Client: Let's start with the surface the binder covers. The target is a DUF1918 domain-containing protein from Microthrixaceae bacterium, and the binder is a nanobody. Here are the starting sequences.

Target: MASESAPSTFKAHQKVVAAVDLPDVPAGTRGKVMMRTGFSWIRYRVRFDNGVEVPWLDDRHLVAVGEYEAPAEEAGEPTGAGA
Starting binder: QVQLVESGGGLVQAGDSLRLSCAASGRTDSRHSRGWFRQALGKEREFVAVIIAVNGRTYYTDSVKGRFTISRDNAKNTVYLQMNSLKPEDTAVYYCARQPLYTSGPPSSEAAYDYWGQGTQVTVSS

Computed backbone of the complex, before any changes:
Amino acid sequence: MASESAPSTFKAHQKVVAAVDLPDVPAGTRGKVMMRTGFSWIRYRVRFDNGVEVPWLDDRHLVAVGEYEAPAEEAGEPTGAGA
Amino acid sequence: QVQLVESGGGLVQAGDSLRLSCAASGRTDSRHSRGWFRQALGKEREFVAVIIAVNGRTYYTDSVKGRFTISRDNAKNTVYLQMNSLKPEDTAVYYCARQPLYTSGPPSSEAAYDYWGQGTQVTVSS
């Protein structure tokens, strides 16, 4: 039974995937945890396969490889001819 | 464009239970983590709970752990807060709030949230 506030932990060198669009990193991009830090708020620095490193990530931004689910839709915005 | 509507507040006695709902409307809110904050009269608004959209994990402030449960129904685009064993100190206006897809800082920080509901009053009498 999952705990009500189960900690999300990735280990150094663990392969991960960007769960959402991050600065210069599209959702779905694979990467590797370079550093895990923090005490009450565990956070990571990840080097993504596109060469970008992003600090201050946590389980809102990352999933394990194999757990990523692509978004069902792209942004789409019907516009009227108004102003 | 994004609306968050809380419901389920009311007046109850200590020891009672209450379930709050937060329905979202607008585009595809199920991708955004949502949580609950509360503000008692004369106090700063404080974090209560959040459910992370990406993985379903939950975070709670210490004073509600074991008593409150946050959950979601993605088909209804709704997040719930089940509040059991209510205490007078739980009396507050409870706000539903939404995070953007990316934000830095911990999920318990007010700064991590970009849209807020109007709030629902919960009053627990002793």

Consultant: Residues are counted straight along each chain, not by an antibody scheme. The starting binder covers a mixed surface on the target. L22, P23 and L57 form a greasy patch, with A19 and V20 nearby. Beside it sit charged D59 and R60, then H61 and W41. CDR2 supplies I52, V54, N55, R57 and Y59, and R57 forms a salt bridge with D59. CDR3 supplies Q99, L101, Y102 and the stretch from T103 to P107. All the structures and binding effects we discuss are computed predictions, not laboratory results.

Client: Weaker or stronger: the binder with R27→Q/Y102→G? One position is in CDR1, the other in CDR3.

Consultant: Weaker, by prediction. In the template, Y102 rests on the target's L22, P23, L57 and H61, while R27 has no steady contact. The mutant gives no reliable pose, so its new contacts can't be read. Glycine has no side chain to cover that greasy patch, which may be the reason, though R27→Q came along too. The template is unchanged.

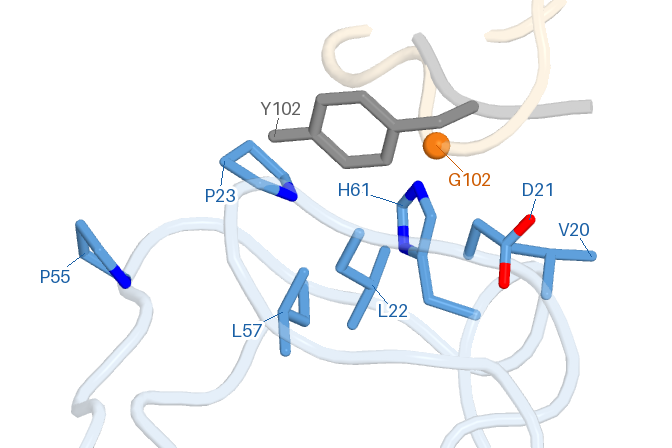
Y102→G beside the target's L22, P23, L57 and H61, with the old side chain gray, the new one orange and target residues blue. Each close-up shows one of several predicted models, with close polar atoms joined by dashes; the text follows the consensus of the predictions, so the two can differ.

Client: T58→S/Y102→T: keep or toss, binding-wise?

Consultant: Toss; predicted binding worsens. T58, in CDR2, has no steady contact in the template, and serine is a close relative. Y102 again gives up its place against L22, P23, L57 and H61, and the model offers no trustworthy pose in return. Threonine is small and has no aromatic ring, so it probably covers less of the patch. The pair isn't separated, and the template stays.

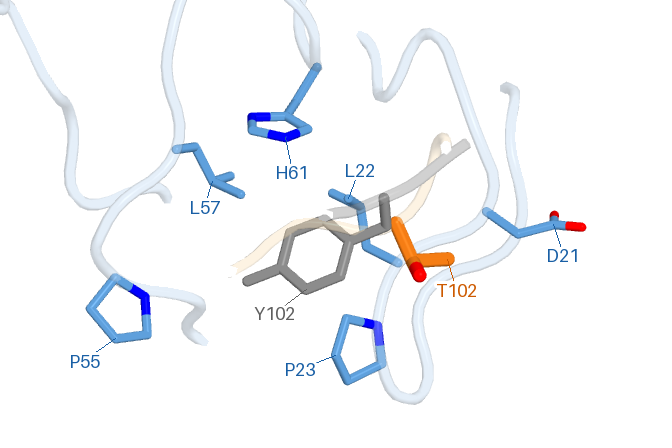
Y102→T near the target's L22, P23, L57 and H61.

Client: Which direction does the affinity for the target move with L101→I/P106→W, both in CDR3?

Consultant: Downward, in the model. L101 lies against the target's V20, and P106 against its W41. Neither replacement has a dependable modelled contact. Isoleucine is about as large and greasy as leucine, whereas tryptophan is far bulkier than proline, so crowding near W41 is a possible cause. The template doesn't change.

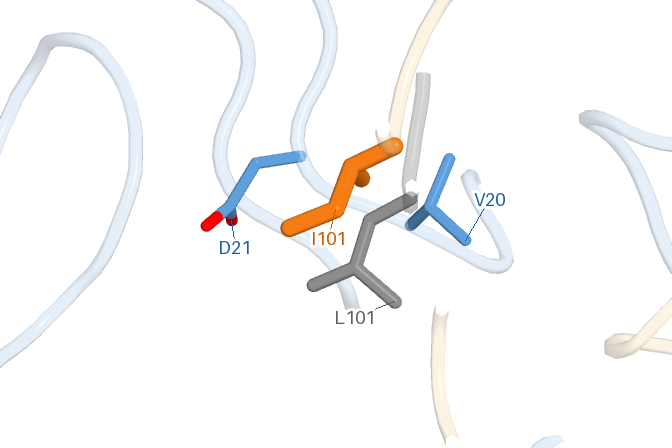
L101→I beside the target's V20 and D21.

Client: Weaker or stronger: the binder with T28→G/Y102→T?

Consultant: Weaker, the prediction says. T28 is a CDR1 residue with no steady contact to lose. Y102→T is back with a different partner, and once more the tyrosine's contacts with L22, P23, L57 and H61 have no reliable replacement. That fits the idea that threonine is too small here, but doesn't prove it. The template stands.

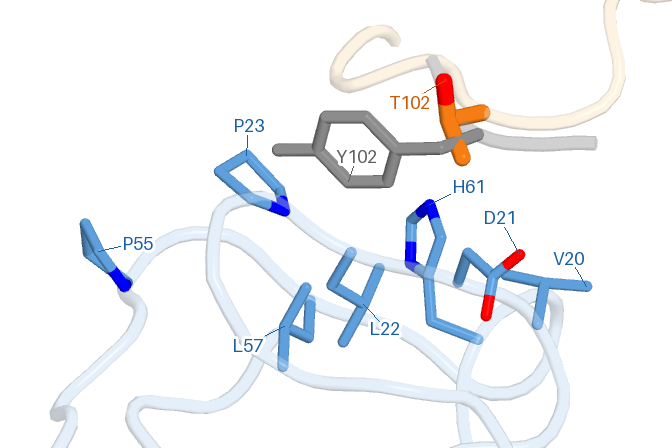
Y102→T, from the mutant that also carries T28→G, near the target's L22, P23 and L57.

Client: T28→I/R31→N: keep or toss, binding-wise? Both are in CDR1.

Consultant: Toss; binding is predicted to worsen. Neither T28 nor R31 holds a steady contact in the template, and the mutant's pose is too uncertain to show new ones. The contacts therefore don't explain this result, and the template stays as it was.

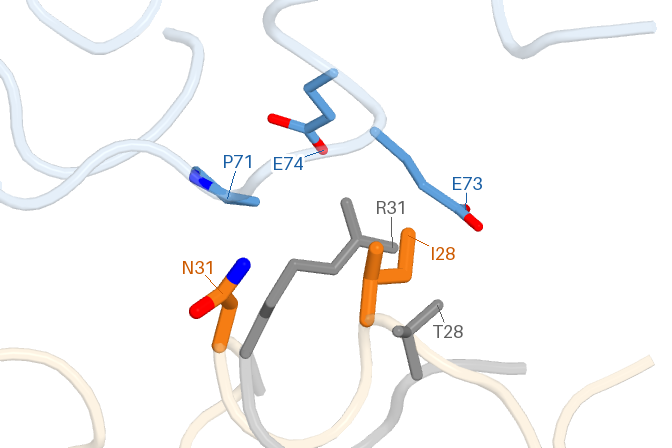
T28→I and R31→N, with the target's P71, E73 and E74.

Client: Which direction does the affinity for the target move with L101→M/Y102→G?

Consultant: Downward, as predicted by the model. These CDR3 neighbours cover adjoining ground: L101 meets V20, and Y102 meets L22, P23, L57 and H61. The new side chains have no confident placement. Methionine is still greasy, so the bare glycine looks the likelier problem, but the two substitutions aren't tested apart. The template is kept.

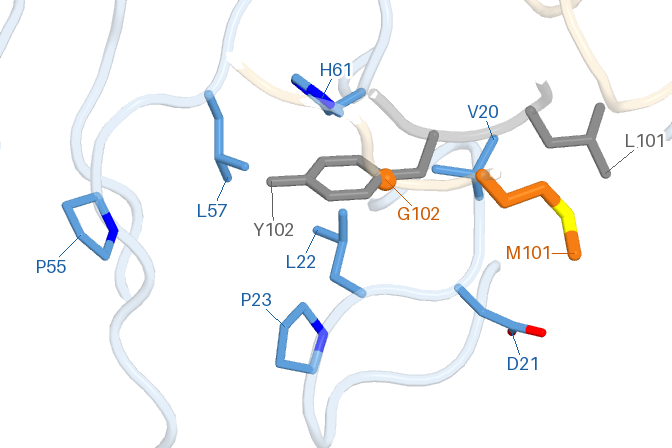
L101→M and Y102→G near the target's V20, L22, P23 and L57.

Client: Weaker or stronger: the binder with I52→D/Q99→D? That puts two acids near the target's R60.

Consultant: Weaker, in the prediction. I52, in CDR2, lies against R60, and Q99, in CDR3, hydrogen-bonds to it. Neither aspartate has a reliable modelled contact. Opposite charges attract, so charge alone doesn't account for the drop. Losing isoleucine's greasy bulk may matter more. The template remains.

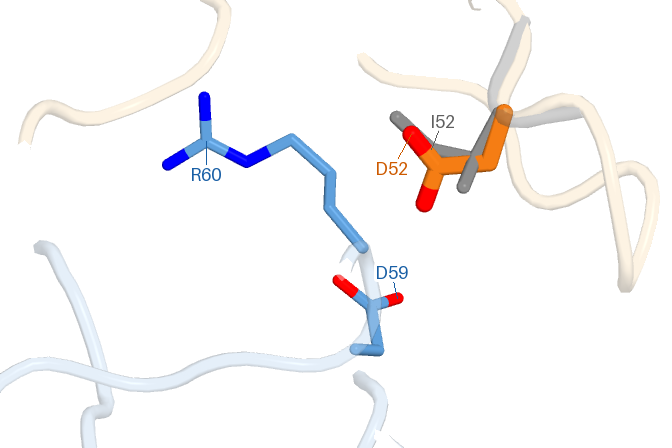
I52→D laid onto the earlier design's pose, with the target's D59 and R60.

Client: I52→V/P107→S: keep or toss, binding-wise?

Consultant: Toss; the model expects worse binding. Both I52 and P107, the latter in CDR3, rest against R60. Valine is smaller than isoleucine, and serine is smaller and more polar than proline, so R60 may lose some of its nonpolar cover. With no dependable pose, that remains a guess. The template is unaltered.

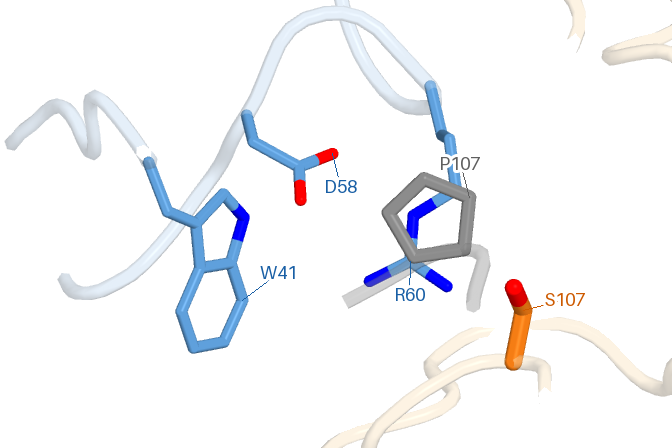
P107→S beside the target's W41, D58 and R60.

Client: Which direction does the affinity for the target move with G105→N, on its own in CDR3?

Consultant: Upward, by prediction. Before and after, residue 105 makes the same hydrogen bond from its own backbone to the target's R60. Asparagine adds a polar side chain, but no new contact appears for it, so the contacts don't explain the gain. As the only substitution, it does earn the credit. The template now carries N105.

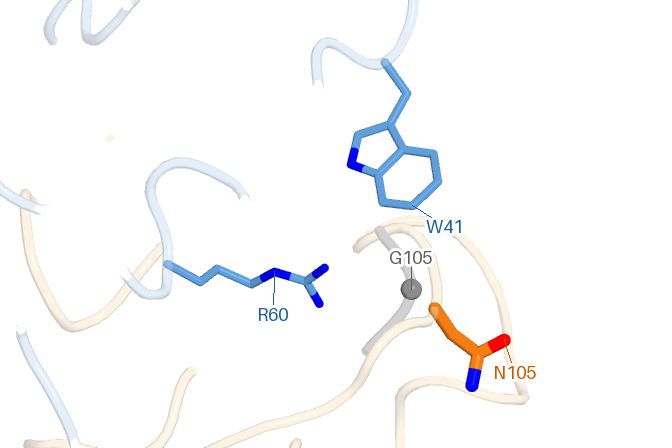
G105→N beside the target's W41 and R60.

Client: Weaker or stronger: the binder with D29→S added to that template?

Consultant: Neither; the prediction puts the two about level. D29, in CDR1, has no steady contact, and S29 merely comes near the target's E74. The modelled pose shifts somewhat, without a clear benefit. Removing a negative charge near an acidic residue might have helped, but little seems to depend on this position. D29 stays in the template.

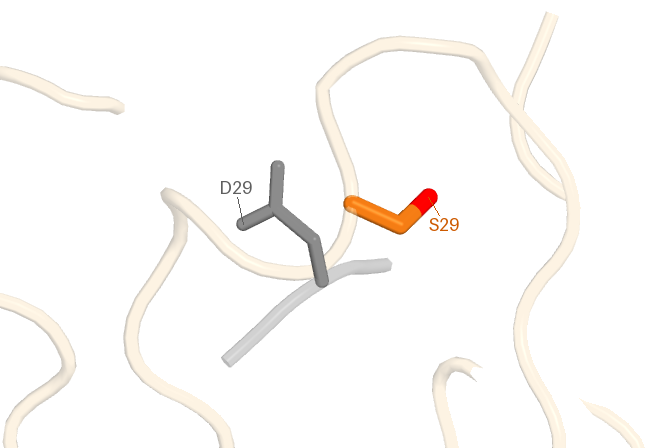
D29→S in CDR1, with no target residue close enough to be drawn.

Client: H32→N/S33→E: keep or toss, binding-wise? These are CDR1 neighbours.

Consultant: Keep; predicted binding improves. S33 has only a slight contact with the target's R60, while E33 lies firmly against it. Opposite charges probably favor that pairing. Residue 32 has no steady contact either way. Elsewhere, the binder's R31 now reaches V20, while N55 loses a hydrogen bond to the backbone of D59. E33 is the likelier contributor, but the pair is untested separately. N32 and E33 join N105 in the template.

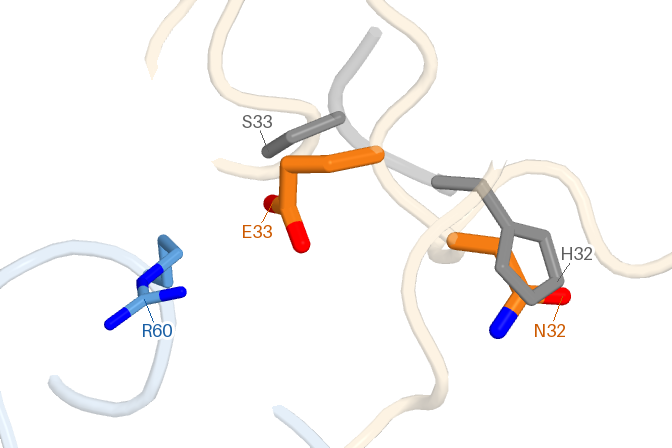
H32→N and S33→E beside the target's R60.

Client: Which direction does the affinity for the target move with R31→H/Q99→E?

Consultant: Sharply downward, in the model. R31 now lies against the target's V20 and P71, and Q99 hydrogen-bonds to R60. Neither new side chain has a trustworthy position. Histidine is shorter than arginine and may not cover V20 and P71 as well. Glutamate's charge should suit R60, so charge doesn't explain the loss. The template holds.

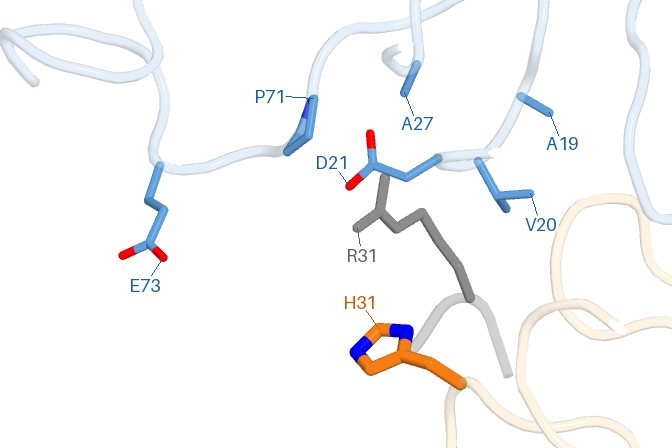
R31→H near the target's A19, V20 and P71.

Client: Weaker or stronger: the binder with D29→S/L101→Y?

Consultant: Stronger, by prediction. L101 touches only V20, whereas Y101 covers V20, G82 and A83. Its backbone also hydrogen-bonds to H61 and to the backbone of G82, and R27 settles against A81. Tyrosine's larger aromatic side chain probably accounts for the wider cover. D29→S alone made little difference in an earlier template, which points to L101→Y without settling it. S29 and Y101 enter the template.

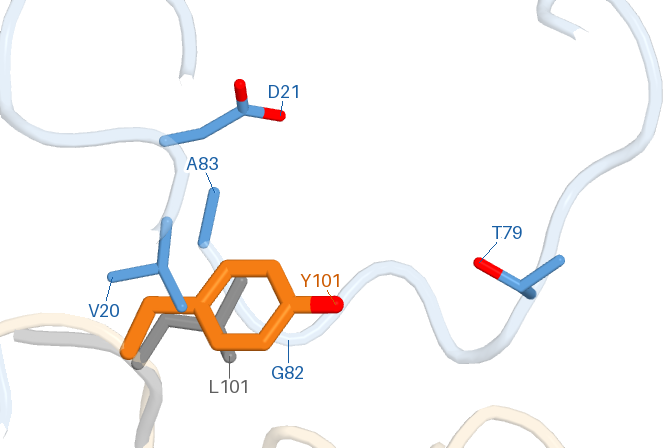
L101→Y with the target's V20, G82 and A83.

Client: P100→S: keep or toss, binding-wise? It sits right beside the new Y101.

Consultant: Toss; binding is predicted to worsen by a large margin. P100 itself only grazes the target's G82, and S100 has no steady contact. The bigger losses are next door and beyond: Y101 gives up its contact with G82 and its backbone hydrogen bond to H61, and T58 loses one to S5. This suggests that P100 matters mainly by supporting its neighbours. It is a single substitution, so the blame is clear. The template keeps P100.

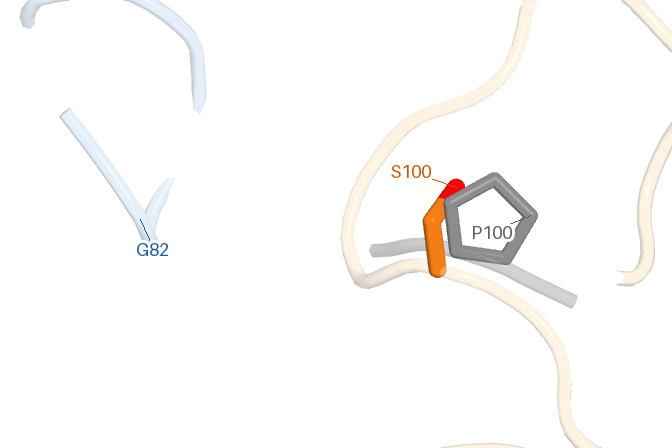
P100→S beside the target's G82.

Client: Which direction does the affinity for the target move with V54→L/T58→Q, both in CDR2?

Consultant: Nowhere; it is predicted to stay about put. L54 keeps V54's contacts with the target's A19 and R60 and adds H61, as a larger greasy side chain might. Q58, however, loses T58's hydrogen bond to S5, and R27 leaves A81. Gains and losses may cancel out. The template stays.

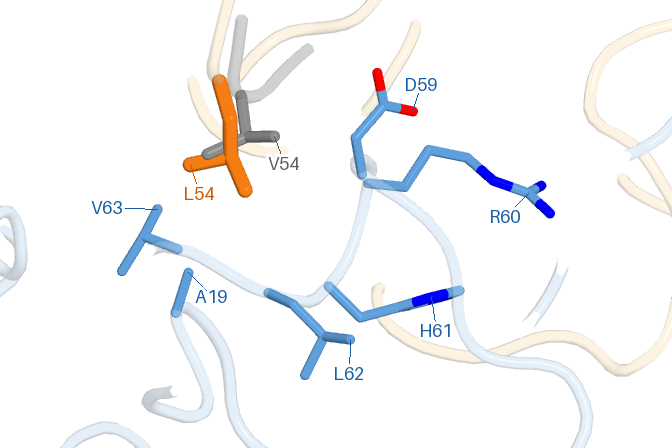
V54→L with the target's A19, R60 and H61.

Client: Weaker or stronger: the binder with Y102→L/A112→Y? Leucine is at least greasy.

Consultant: Weaker, and by a wide predicted margin. Y102 now covers the target's L22, P23, V54 and L57, and its side chain hydrogen-bonds to the backbone of P55. Leucine is greasy but has neither a ring nor a hydroxyl, so it can't make that bond. A112 has only a slight contact with R60, and the much larger tyrosine there could also do harm. No reliable pose separates the two. The template is retained.

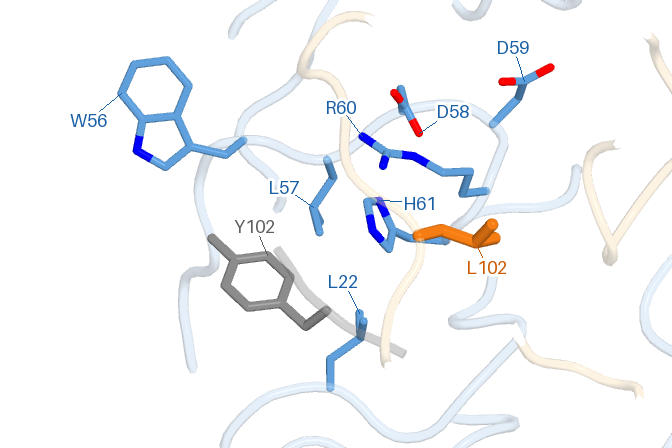
Y102→L laid onto the earlier design's pose, with the target's L22, W56 and L57.

Client: V54→P/N55→H: keep or toss, binding-wise?

Consultant: Toss; the model has binding worsen. P54 still meets A19 and R60. H55 even looks busier than N55: it hydrogen-bonds to the backbone of D59 and L62 and rests on D59 and V63. The cost shows elsewhere, as R57 loses A6, T58 loses its hydrogen bond to S5, and Y101 loses its backbone bond to H61. Local gains apparently don't repay those losses. The template is unchanged.

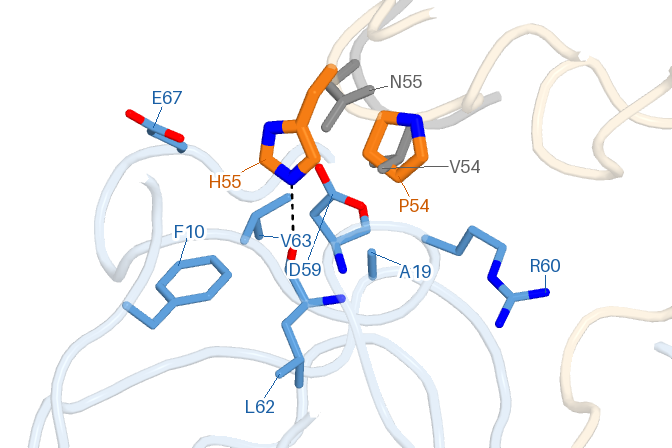
V54→P and N55→H with the target's A19, D59, R60, L62 and V63.

Client: Which direction does the affinity for the target move with T28→K/R98→Y?

Consultant: Steeply downward, by prediction. K28 only skims the target's E74, despite their opposite charges. R98 has a slight contact with G82, and Y98 has no steady one. Meanwhile R27 loses A81, T58 loses S5, and Y101 loses G82. Which substitution causes this is unclear. The template stays.

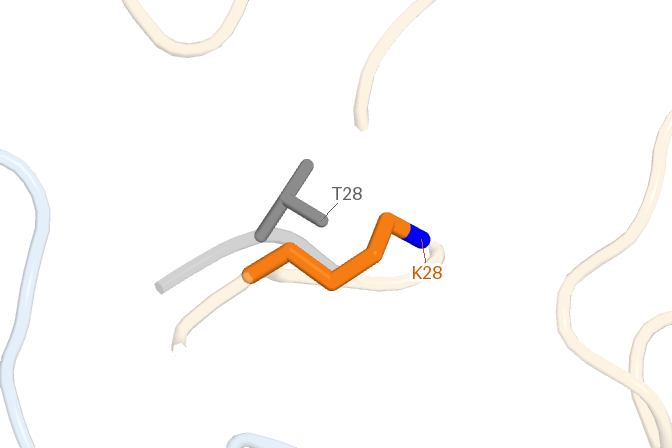
T28→K, with the old binder laid onto the new pose and no target residue close enough to be drawn.

Client: So which design comes out on top?

Consultant: The template carrying S29, N32, E33, Y101 and N105. It is predicted to bind far better than the starting binder, though confidence in its modelled interface is only moderate.

Best design: QVQLVESGGGLVQAGDSLRLSCAASGRTSSRNERGWFRQALGKEREFVAVIIAVNGRTYYTDSVKGRFTISRDNAKNTVYLQMNSLKPEDTAVYYCARQPYYTSNPPSSEAAYDYWGQGTQVTVSS

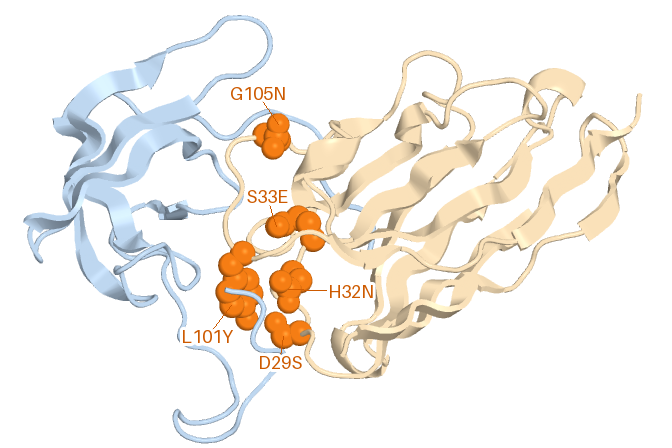
The whole complex, with the target pale blue, the binder pale orange and the side chains that differ from the start as orange spheres.

Client: What does this target want from a binder?

Consultant: The predictions favor a large aromatic side chain at 102, over L22, P23, V54 and L57. Glycine, threonine and leucine all fare worse there, though always alongside another substitution. Tyrosine also looks best at 101, reaching V20, G82 and A83; isoleucine and methionine sit in weaker mutants.

Around the target's R60, they favor an acid at 33, greasy side chains at 52 and 54, and the original glutamine at 99. Acids at 52 or 99 appear only in losing pairs, so negative charge isn't welcome just anywhere near R60. At 54, leucine is tolerated in a pair that breaks even. In CDR2, R57 answers D59 with opposite charge, and N55 and T58 add polar contacts.

Keep P100, whose loss is costly on its own, and N105, whose benefit is isolated but unexplained. Be wary of changing T28, R31, P106 or P107: every mutant touching them does worse, but none tests them alone. Above all, weigh a new contact against what it disturbs elsewhere.